Researcher: The target is an actinomycete transcriptional regulator with an XRE-family helix-turn-helix domain.

Target sequence: MPEVKPTVRQRRLGLELRQLRRNRGWTLEEAAKRLEYSVASLSKIENGRQRISPRVLPFIFDAYGLEIPEQRAAIVQLTREASRKNWWQAYKGVVSDPFDDYLSLESTAVGLNAYTPVVIPGLLQTEEYARAVTEASRAWENRDDIERFVQVRMARQEVLRGDHPLRLWVVLSESVLRQRVGGPAVMRAQLEHLAATVHAMPHVIVQVLPFEAGAHAGMDGPFTLLRFDAGSDVVCIESMRASLYLEQSDEVELYAQTFDHLSAAALTARQSLDLITELGKET

Starting minibinder: MVEELIRLFESSRDLREAMRRIDKYLKERGKPLTLEEFDELFERMIEIAKARGNELLLRSVKRRYKWERKFNKKYFKQFGEEEEEQ

Predicted starting complex, target first:
């Protein structure tokens, strides 16, 4: 049987189940015996390498002494989310497995802190800016795939709309605002869009990290911190061919503190809006 | 307004459902919470989670409060003066 790499969603569920076991004070061996699992199977479940049916959760809850219905419901919901198929399945040819994980997490996140030193955040991109970035990438072989990926990027922005919008807080480098992606007209429209979005959406905060900040906490590169009301928060760090997801509380807190330092070093949100507006007029 | 939001929280299955209902309510009324109202809401939700003995809920509420409070402080600094002056 081929080994399946665990999704971040499955790892988050596994982490919660591990915490229930630890709260009971049991080793894997003790818990496995009481649940009638092998130690190997329980370990795989806790590490996200083996799926768990919602049907078996009541037995686990009873064994671990989890009696409060709201706590049970939260874990059942995480289990269902770990298996959910989503609207971007229609775009499978252009959505990589790591990006599928990201989209799934983003679609259920309630907050997002991002440090973006290279490009305008995808959730804030215009279509033409997104196309220009995508066309410049060496990852695409044909125009149809480029256009389908641009469509995914535009469609995912719906998380900023509706009755329960994602809280978005971005620190972006001044260089991002000055890079003429797509040429002057495309970049001007992007800057105008950014300013208009910040003005219209109280759930969107954009701060600019100015060149004058010098050395700062973000010198190791971009990251995204996703916040959830159920299950652990997650840090995503992307490179050209890989995504790293960190869900352990120590690692998440490190990046949360890094974001706090970046926000403290950046211009205020008002100063940032003024700069974006000024640059839009100059471009 | 805080009392109505507390009722929404109390009638909700978990924090996710509660926050969805609260967000919808605030959007429909067109009146965002002040920072003081936000603090009152979350402090009361923490007390309710403690009274229920629901450790997972308590952890979730505290975590949401911590990061969202920072978010809300930035927002109020961004636009607070403009409301008074304009």
């Amino acid at each position: 049987m081929p080994e399946v790499k665990p999704t971040v969603r499955q790892r988050r569920l596994g982490l919660e189940l591990r915490q229930l076991r630890r709260n009971r004070g049991w080793t894997l061996e003790e818990a496995a015996k009481r649940l009638e699992y092998s130690v190997a199977s329980l370990s795989k479940i806790e590490n996200g390498r083996q799926r768990i049916s919602p049907r078996v959760l009541p037995f686990i809850f009873d064994a671990y002494g989890l009696e409060i219905p709201e706590q049970r419901a939260a874990i059942v919901q995480l289990t269902r989310e770990a298996s959910r198929k989503n609207w971007w399945q229609a775009y499978k040819g252009v959505v990589s497995d790591p990006f599928d994980d990201y989209l799934s997490l983003e679609s259920t996140a309630v907050g997002l802190n991002a440090y973006t030193p290279v490009v305008i955040p995808g959730l804030l991109q215009t279509e033409e800016y997104a196309r220009a970035v995508t066309e410049a990438s060496r990852a695409w072989e044909n125009r149809d795939d480029i256009e389908r990926f641009v469509q995914v990027r535009m469609a995912r922005q719906e998380v900023l709309r509706g009755d329960h919008p994602l809280r978005l807080w971005v620190v972006l480098s001044e260089s991002v605002l000055r890079q003429r992606v797509g040429g002057p007209a495309v970049m001007r429209a992007q800057l105008e869009h950014l300013a208009a979005t910040v003005h219209a959406m109280p759930h969107v905060i954009v701060q600019v990290l100015p060149f004058e900040a010098g050395a700062h906490a973000g010198m190791d590169g971009p990251f995204t911190l996703l916040r959830f009301d159920a299950g652990s928060d997650v840090v995503c760090i992307e490179s050209m061919r890989a995504s790293l997801y960190l869900e352990q509380s120590d690692e998440v807190e490190l990046y949360a503190q890094t974001f706090d330092h970046l926000s403290a070093a950046a211009l205020t949100a008002r100063q940032s809006l003024d700069l974006i507006t000024e640059l839009g007029k100059e471009t | 307004m805080v009392e109505e939001l507390i009722r929404l929280f109390e009638s909700s299955r978990d924090l996710r459902e509660a926050m969805r209902r609260i967000d919808k309510y605030l959007k429909e009324r067109g009146k965002p919470l002040t920072l003081e109202e936000f603090d009152e809401l979350f402090e009361r939700m923490i007390e309710i989670a403690k009274a229920r003995g629901n450790e997972l809920l308590l952890r979730s509420v505290k975590r949401r409060y911590k990061w969202e409070r920072k978010f809300n402080k930035k927002y109020f600094k961004q636009f607070g003066e403009e409301e008074e002056e304009q």

Where is the site?

Modeller: It spans the target's strand residues Val110, Arg167, Trp169 and Ile205, loops carrying Asp163, His164, Asp229 and Asp233, and a helix around Gln71. The binder meets it mainly with helices 2 and 4. All structures and binding changes here are a computational model's predictions, not observations.

Researcher: The first trial makes L56N and R63H, both in helix 4. What happens?

Modeller: The pair comes out far behind the starting design in the prediction. In that design, binder Leu56 rests against target Gln71, while binder Arg63 forms a salt bridge with target Asp233 and hydrogen-bonds to the backbone of Phe228 and Gly231. Histidine, shorter and mostly neutral, may be unable to do that job. The variant cannot be placed reliably, though, so its contacts are unknown and either change could be responsible.

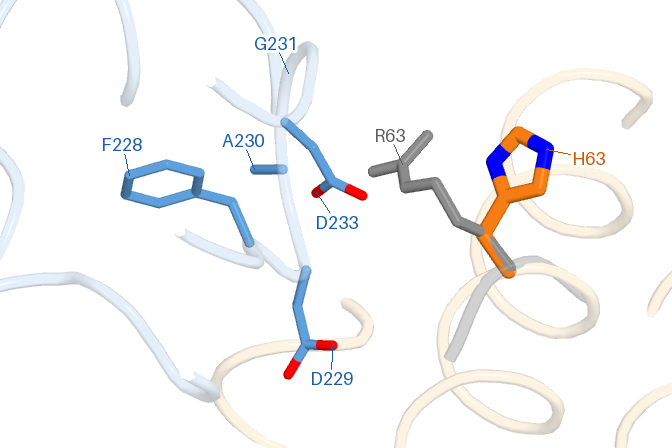
R63H near target Phe228, Gly231 and Asp233, with the variant laid onto the earlier pose, the old side chain gray, the new one orange and target residues blue. These views use one predicted model apiece and draw its polar contacts as dashes; some don't hold up in repeat predictions, and the text doesn't count them.

Researcher: What about D14Y, in a loop, with Q78H in helix 4?

Modeller: They are predicted to weaken binding greatly. Binder Asp14 only grazes target Ala74, whereas tyrosine lies against target Ala73 and Gln77. Binder Gln78 sits on target Ala269 and makes a backbone hydrogen bond to Arg270; with histidine, just faint contact with target Val198 and Ala269 remains. That end of the helix may fit less well, but the contacts hardly explain so large a loss.

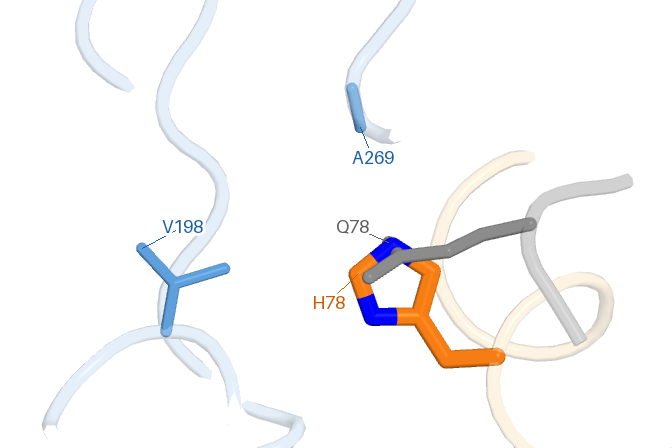
Q78H near target Val198 and Ala269, with the old binder laid onto the new pose.

Researcher: And R63K with E68Q, in helix 4?

Modeller: The modelled interface improves, and this becomes the incumbent, our best design so far. Binder Lys63 keeps arginine's backbone hydrogen bonds and its salt bridge to target Asp233, and also packs against that aspartate. Binder Gln68 trades glutamate's salt bridge with target Arg167 for simple packing. Lysine's slimmer tip may fit better, and the bridge at 68 seems dispensable, but neither change can take sole credit.

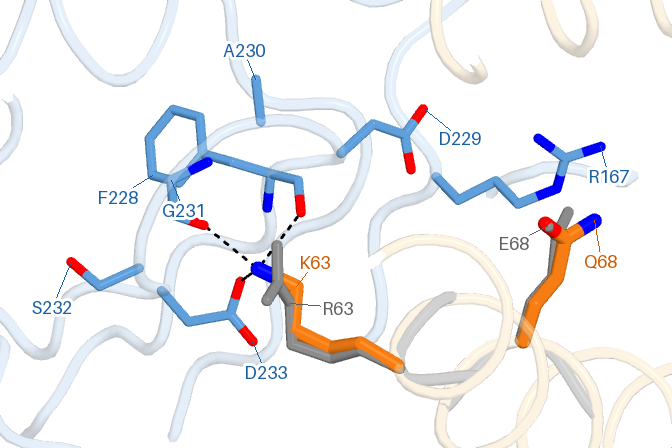
R63K and E68Q among target Arg167, Phe228, Gly231 and Asp233.

Researcher: How does R52Q in helix 3 do with R64A in helix 4?

Modeller: That combination is computed to be highly unfavorable. Binder Arg52 merely brushes target Ile68 and Glu70, and glutamine makes no lasting contact. Binder Arg64, despite lying near the like charge of target Arg167, packs against target Val110 and Asp229 and forms a salt bridge with the latter. Alanine scarcely reaches Asp229. Losing that reach and charge is the likelier cause, and new contacts from binder Asp23, Gln78 and Phe79 do not compensate.

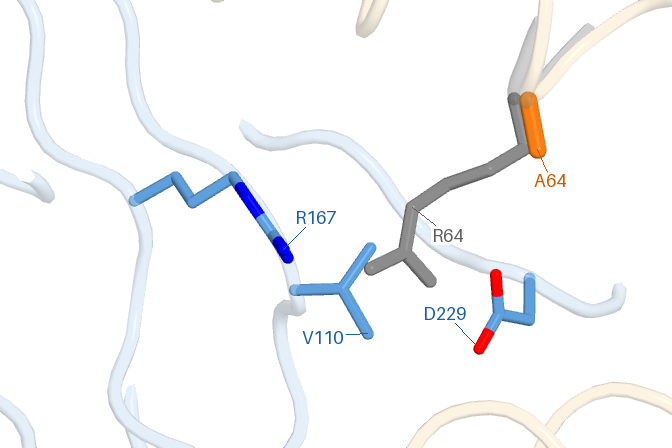
R64A beside target Val110, Arg167 and Asp229.

Researcher: What comes of L56Y and K74E, toward opposite ends of helix 4?

Modeller: They are predicted to strengthen binding, and join Lys63 and Gln68 in the incumbent. Where binder Leu56 touches target Gln71 and Ile75, the broader tyrosine covers Ile68, Glu70, Gln71 and Ala74. Binder Glu74 retains lysine's packing on target Trp169, Ile205 and Gln207, and adds hydrogen bonds to Gln207 and the backbone of Ala269. Both the larger ring and a side chain that accepts hydrogen bonds plausibly help. Meanwhile, binder Arg16 shifts from target Glu81 to Gln77.

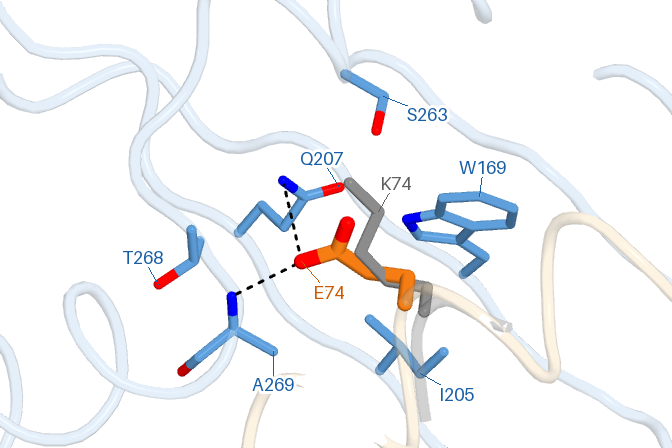
K74E beside target Trp169, Ile205, Gln207 and Ala269.

Researcher: Does R20Y in helix 2 make a difference, with F71M in helix 4?

Modeller: The prediction is about level, so the incumbent stays. Binder Tyr20 leans on target His164 as arginine does. Binder Met71 fills phenylalanine's place against target Arg167, Trp169, His203 and Ile205, and also touches Leu168. This patch seems to accept hydrophobic bulk with or without a ring.

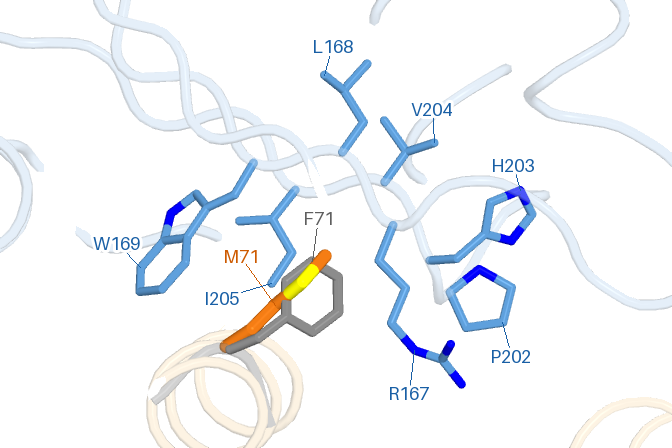
F71M against target Arg167, Leu168, Trp169, His203 and Ile205.

Researcher: What about P32I, in a loop, with F79R in helix 4?

Modeller: The computed effect is negligible, and neither is kept. Neither original residue holds a persistent contact with the target. Binder Ile32 now reaches target Pro202, and binder Arg79 hydrogen-bonds to the backbone of target Val198 and His199, while binder Lys27 loses its salt bridge to target Asp163. Extra contacts at the rim need not add up to a gain.

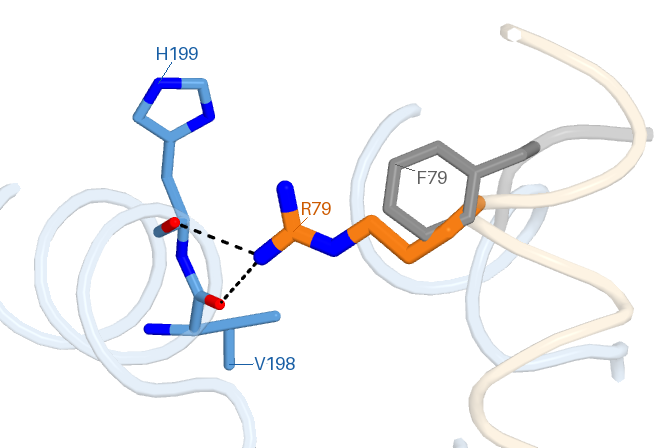
F79R beside target Val198 and His199.

Researcher: And the neighboring loop changes R13A and D14T?

Modeller: The variant comes out even with the incumbent in the prediction and is not adopted. Binder position 13 only skims target Glu70 as either arginine or alanine. Binder Asp14 packs against Glu70, while threonine lightly touches it and target Ala73. These charges appear to contribute little.

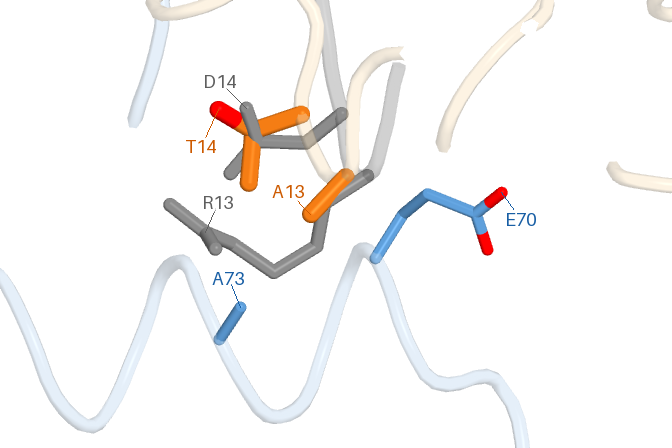
R13A and D14T near target Glu70 and Ala73.

Researcher: How does R20E fare with Y75W, in helix 4?

Modeller: Predicted binding is essentially unchanged, so the incumbent stands. Binder position 20 stays against target His164 despite the charge reversal. Binder Trp75 keeps tyrosine's contact with target Pro202, adds a hydrogen bond to its backbone and reaches Ile205. However, binder Arg16 lets go of target Gln77, and binder Lys24 of target Asp163, which may offset any benefit.

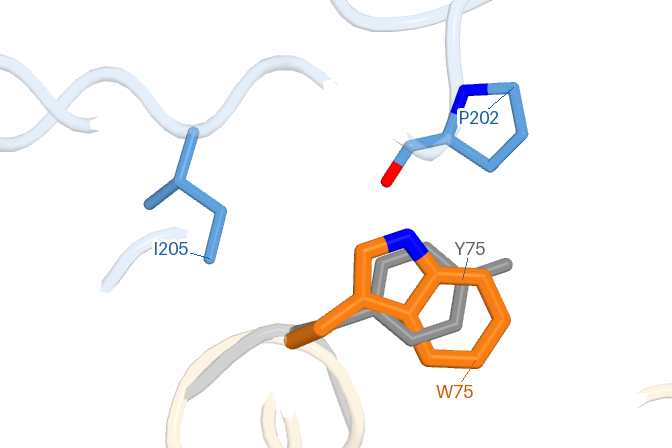
Y75W against target Pro202 and Ile205.

Researcher: What do R16E and R20K do, both in helix 2?

Modeller: The modelled interface holds steady, and neither is carried forward. Binder Glu16 gives up arginine's packing on target Gln77 but still hydrogen-bonds to it, presumably because an amide can both donate and accept. Binder Lys20 takes over the contact with target His164.

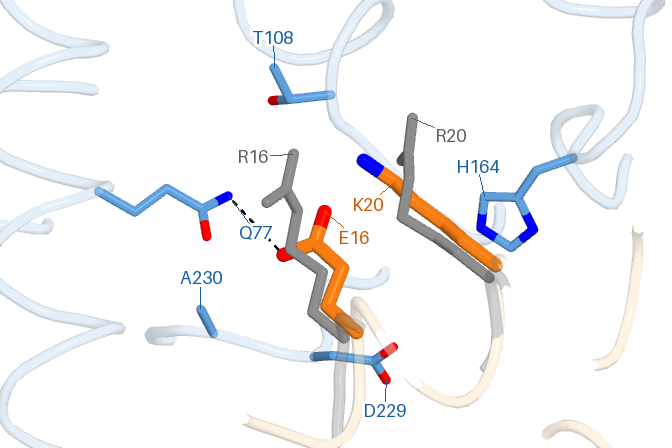
R16E and R20K near target Gln77 and His164.

Researcher: And K27H in helix 2 with K70V in helix 4?

Modeller: They are computed to be roughly neutral, leaving the incumbent in place. Binder Lys27 has a salt bridge to target Asp163 and a hydrogen bond to the Gly162 backbone; histidine simply rests on Asp163. Binder Val70 preserves lysine's packing on target Trp169 but loses the contact and salt bridge with Asp260. Those bridges may be worth little because water competes for the charges.

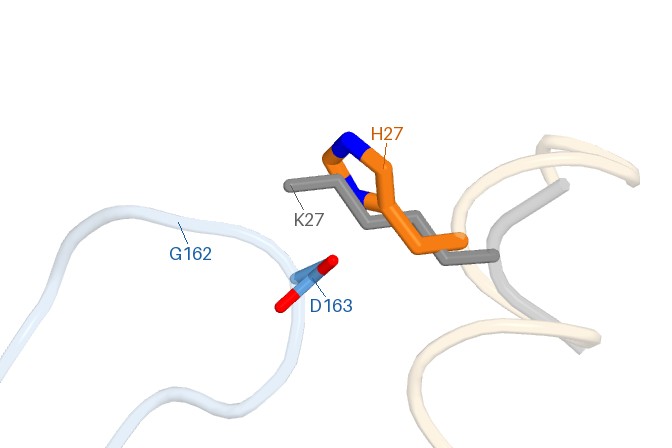
K27H beside target Gly162 and Asp163.

Researcher: What follows from Y56A and K63R, in helix 4?

Modeller: The modelled interface deteriorates, so the incumbent keeps Tyr56 and Lys63. Of the target helix patch that tyrosine covers, binder Ala56 touches only Gln71. Binder Arg63 retains the backbone hydrogen bonds and the salt bridge to target Asp233, but not lysine's packing on it. Both changes shed packing, which probably explains the loss, though their shares are unknown.

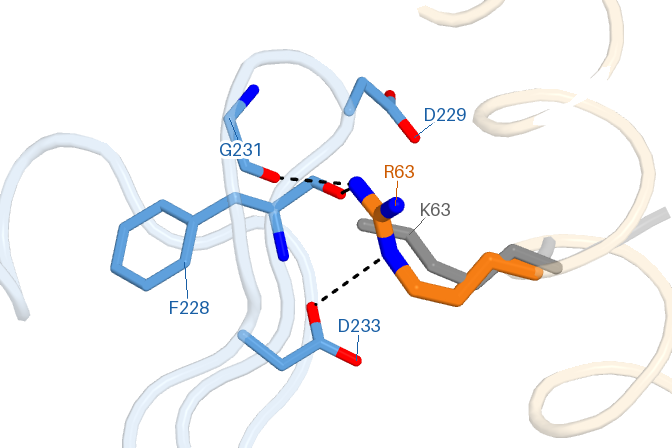
K63R among target Phe228, Asp229, Gly231 and Asp233.

Researcher: How about K27R in helix 2 and K77R in helix 4?

Modeller: The prediction hardly moves, and the lysines stay. Binder Arg27 keeps the salt bridge to target Asp163 without the hydrogen bond to Gly162, and binder Arg77 lies on target Thr268 just as lysine does. Either long, positive side chain seems to serve.

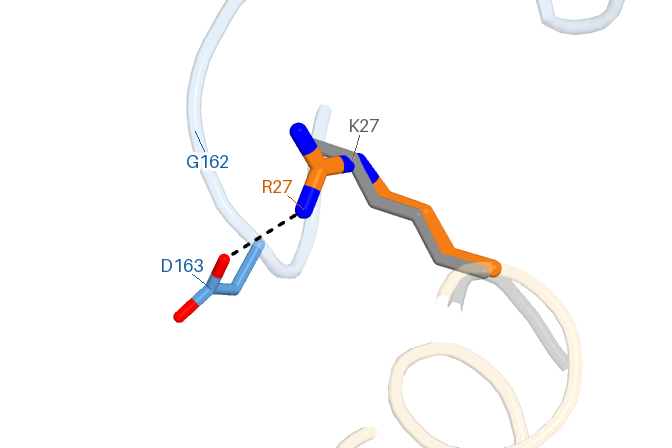
K27R beside target Gly162 and Asp163.

Researcher: What is the outcome of R16K in helix 2 with E74L in helix 4?

Modeller: The pair comes out behind in the prediction and is dropped. Binder Lys16 loses arginine's hydrogen bond to target Gln77 and makes only glancing contacts. Binder Leu74 still packs on target Trp169, Ile205 and Gln207, but its side chain cannot form glutamate's hydrogen bonds to Gln207 and Ala269. Since the bond to Gln77 also vanishes harmlessly in the Y75W trial, position 74 is the stronger suspect.

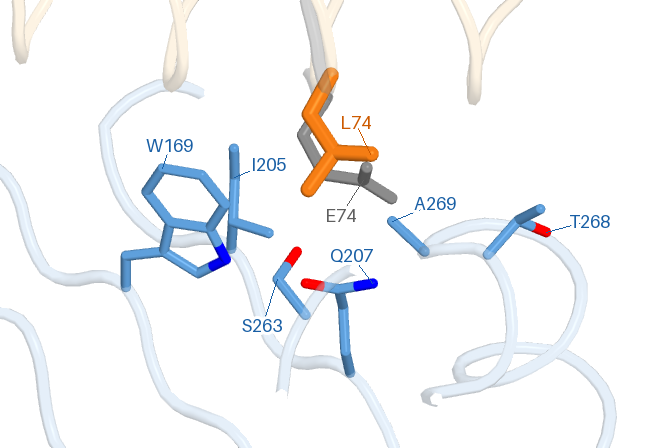
E74L beside target Trp169, Ile205, Gln207 and Ala269.

Researcher: And R16E paired with R20A?

Modeller: There is no appreciable change in predicted binding, and the incumbent remains. Binder Glu16 again hydrogen-bonds to target Gln77, and here also packs on Val110 and Asp229, while binder Arg64 loses its packing on Asp229. Even alanine at binder position 20 touches target His164, suggesting that this contact needs little side chain.

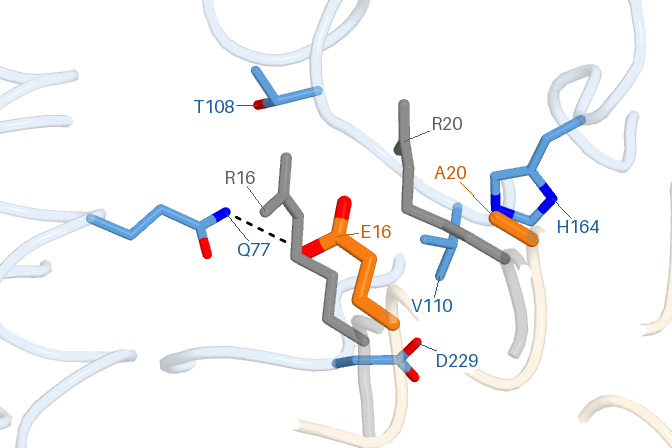
R16E and R20A near target Gln77, Val110, His164 and Asp229.

Researcher: What about D23R in helix 2 with W67F in helix 4?

Modeller: Together they are predicted to weaken binding, and are not kept. Binder Asp23 hydrogen-bonds to target His164 and forms a salt bridge with Arg167. Arginine loses both, touches target Pro165 and brings a like charge near Arg167. Binder Phe67 retains tryptophan's contacts with target Gly111, Arg167 and Arg227, but the smaller ring misses Val110. Repulsion, reduced packing or both could be responsible.

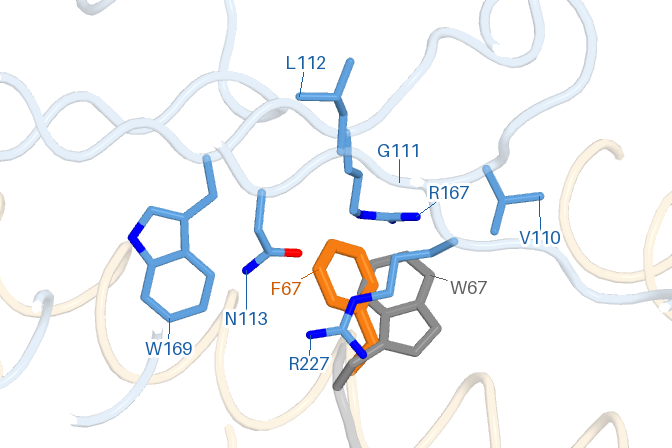
W67F beside target Val110, Gly111, Arg167 and Arg227.

Researcher: And L15N with M19Q, in helix 2?

Modeller: The modelled interface is about as good as before, so the incumbent holds. Binder Leu15 packs on target Asp229, which asparagine only grazes. Binder Met19 brushes target His164 and Asp229, and glutamine just the latter. Binder Lys24 also takes over Lys27's salt bridge to target Asp163. These light hydrophobic contacts seem expendable.

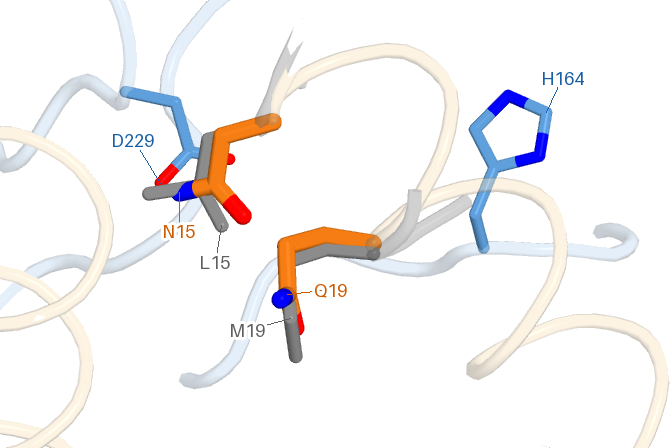
L15N and M19Q near target His164 and Asp229.

Researcher: Which design is best overall?

Modeller: The one carrying L56Y, R63K, E68Q and K74E. It comes out far ahead of the start in the prediction, with a confidently modelled interface.

Final sequence: MVEELIRLFESSRDLREAMRRIDKYLKERGKPLTLEEFDELFERMIEIAKARGNEYLLRSVKKRYKWQRKFNKEYFKQFGEEEEEQ

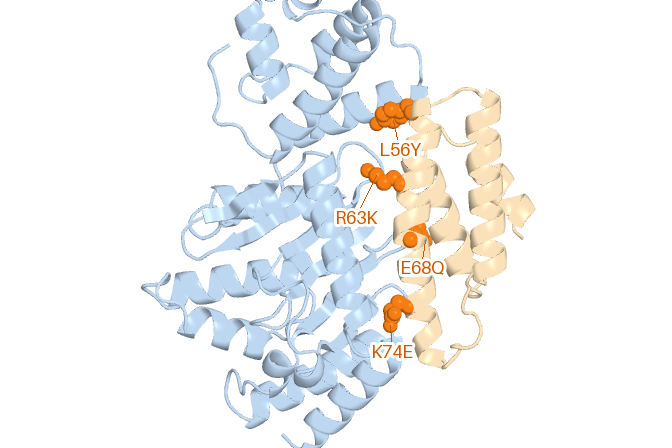
The whole final complex, with the target pale blue, the binder pale orange and side chains that differ from the start as orange spheres.

Researcher: So what does this target want from a binder?

Modeller: The predictions favor an interface carried by helix 4, though paired changes make each position's role an inference. They favor a broad ring at binder position 56 against the target helix around Gln71, and long, positive side chains at 63 and 64 for target Asp233 and Asp229, with Lys63 accompanied by Gln68. Further along, they favor tryptophan at 67, hydrophobic bulk at 71 against target Trp169 and Ile205, and glutamate at 74 to hydrogen-bond with target Gln207 and Ala269. On helix 2, they favor keeping Asp23 opposite target Arg167.

Binder position 20 accepts widely varied side chains, and 16, 27 and 70 allow some latitude. The predictions argue against small residues at 56 or 64, histidine at 63, leucine at 74, a positive charge at 23 alongside a smaller ring at 67, and Tyr14 combined with His78.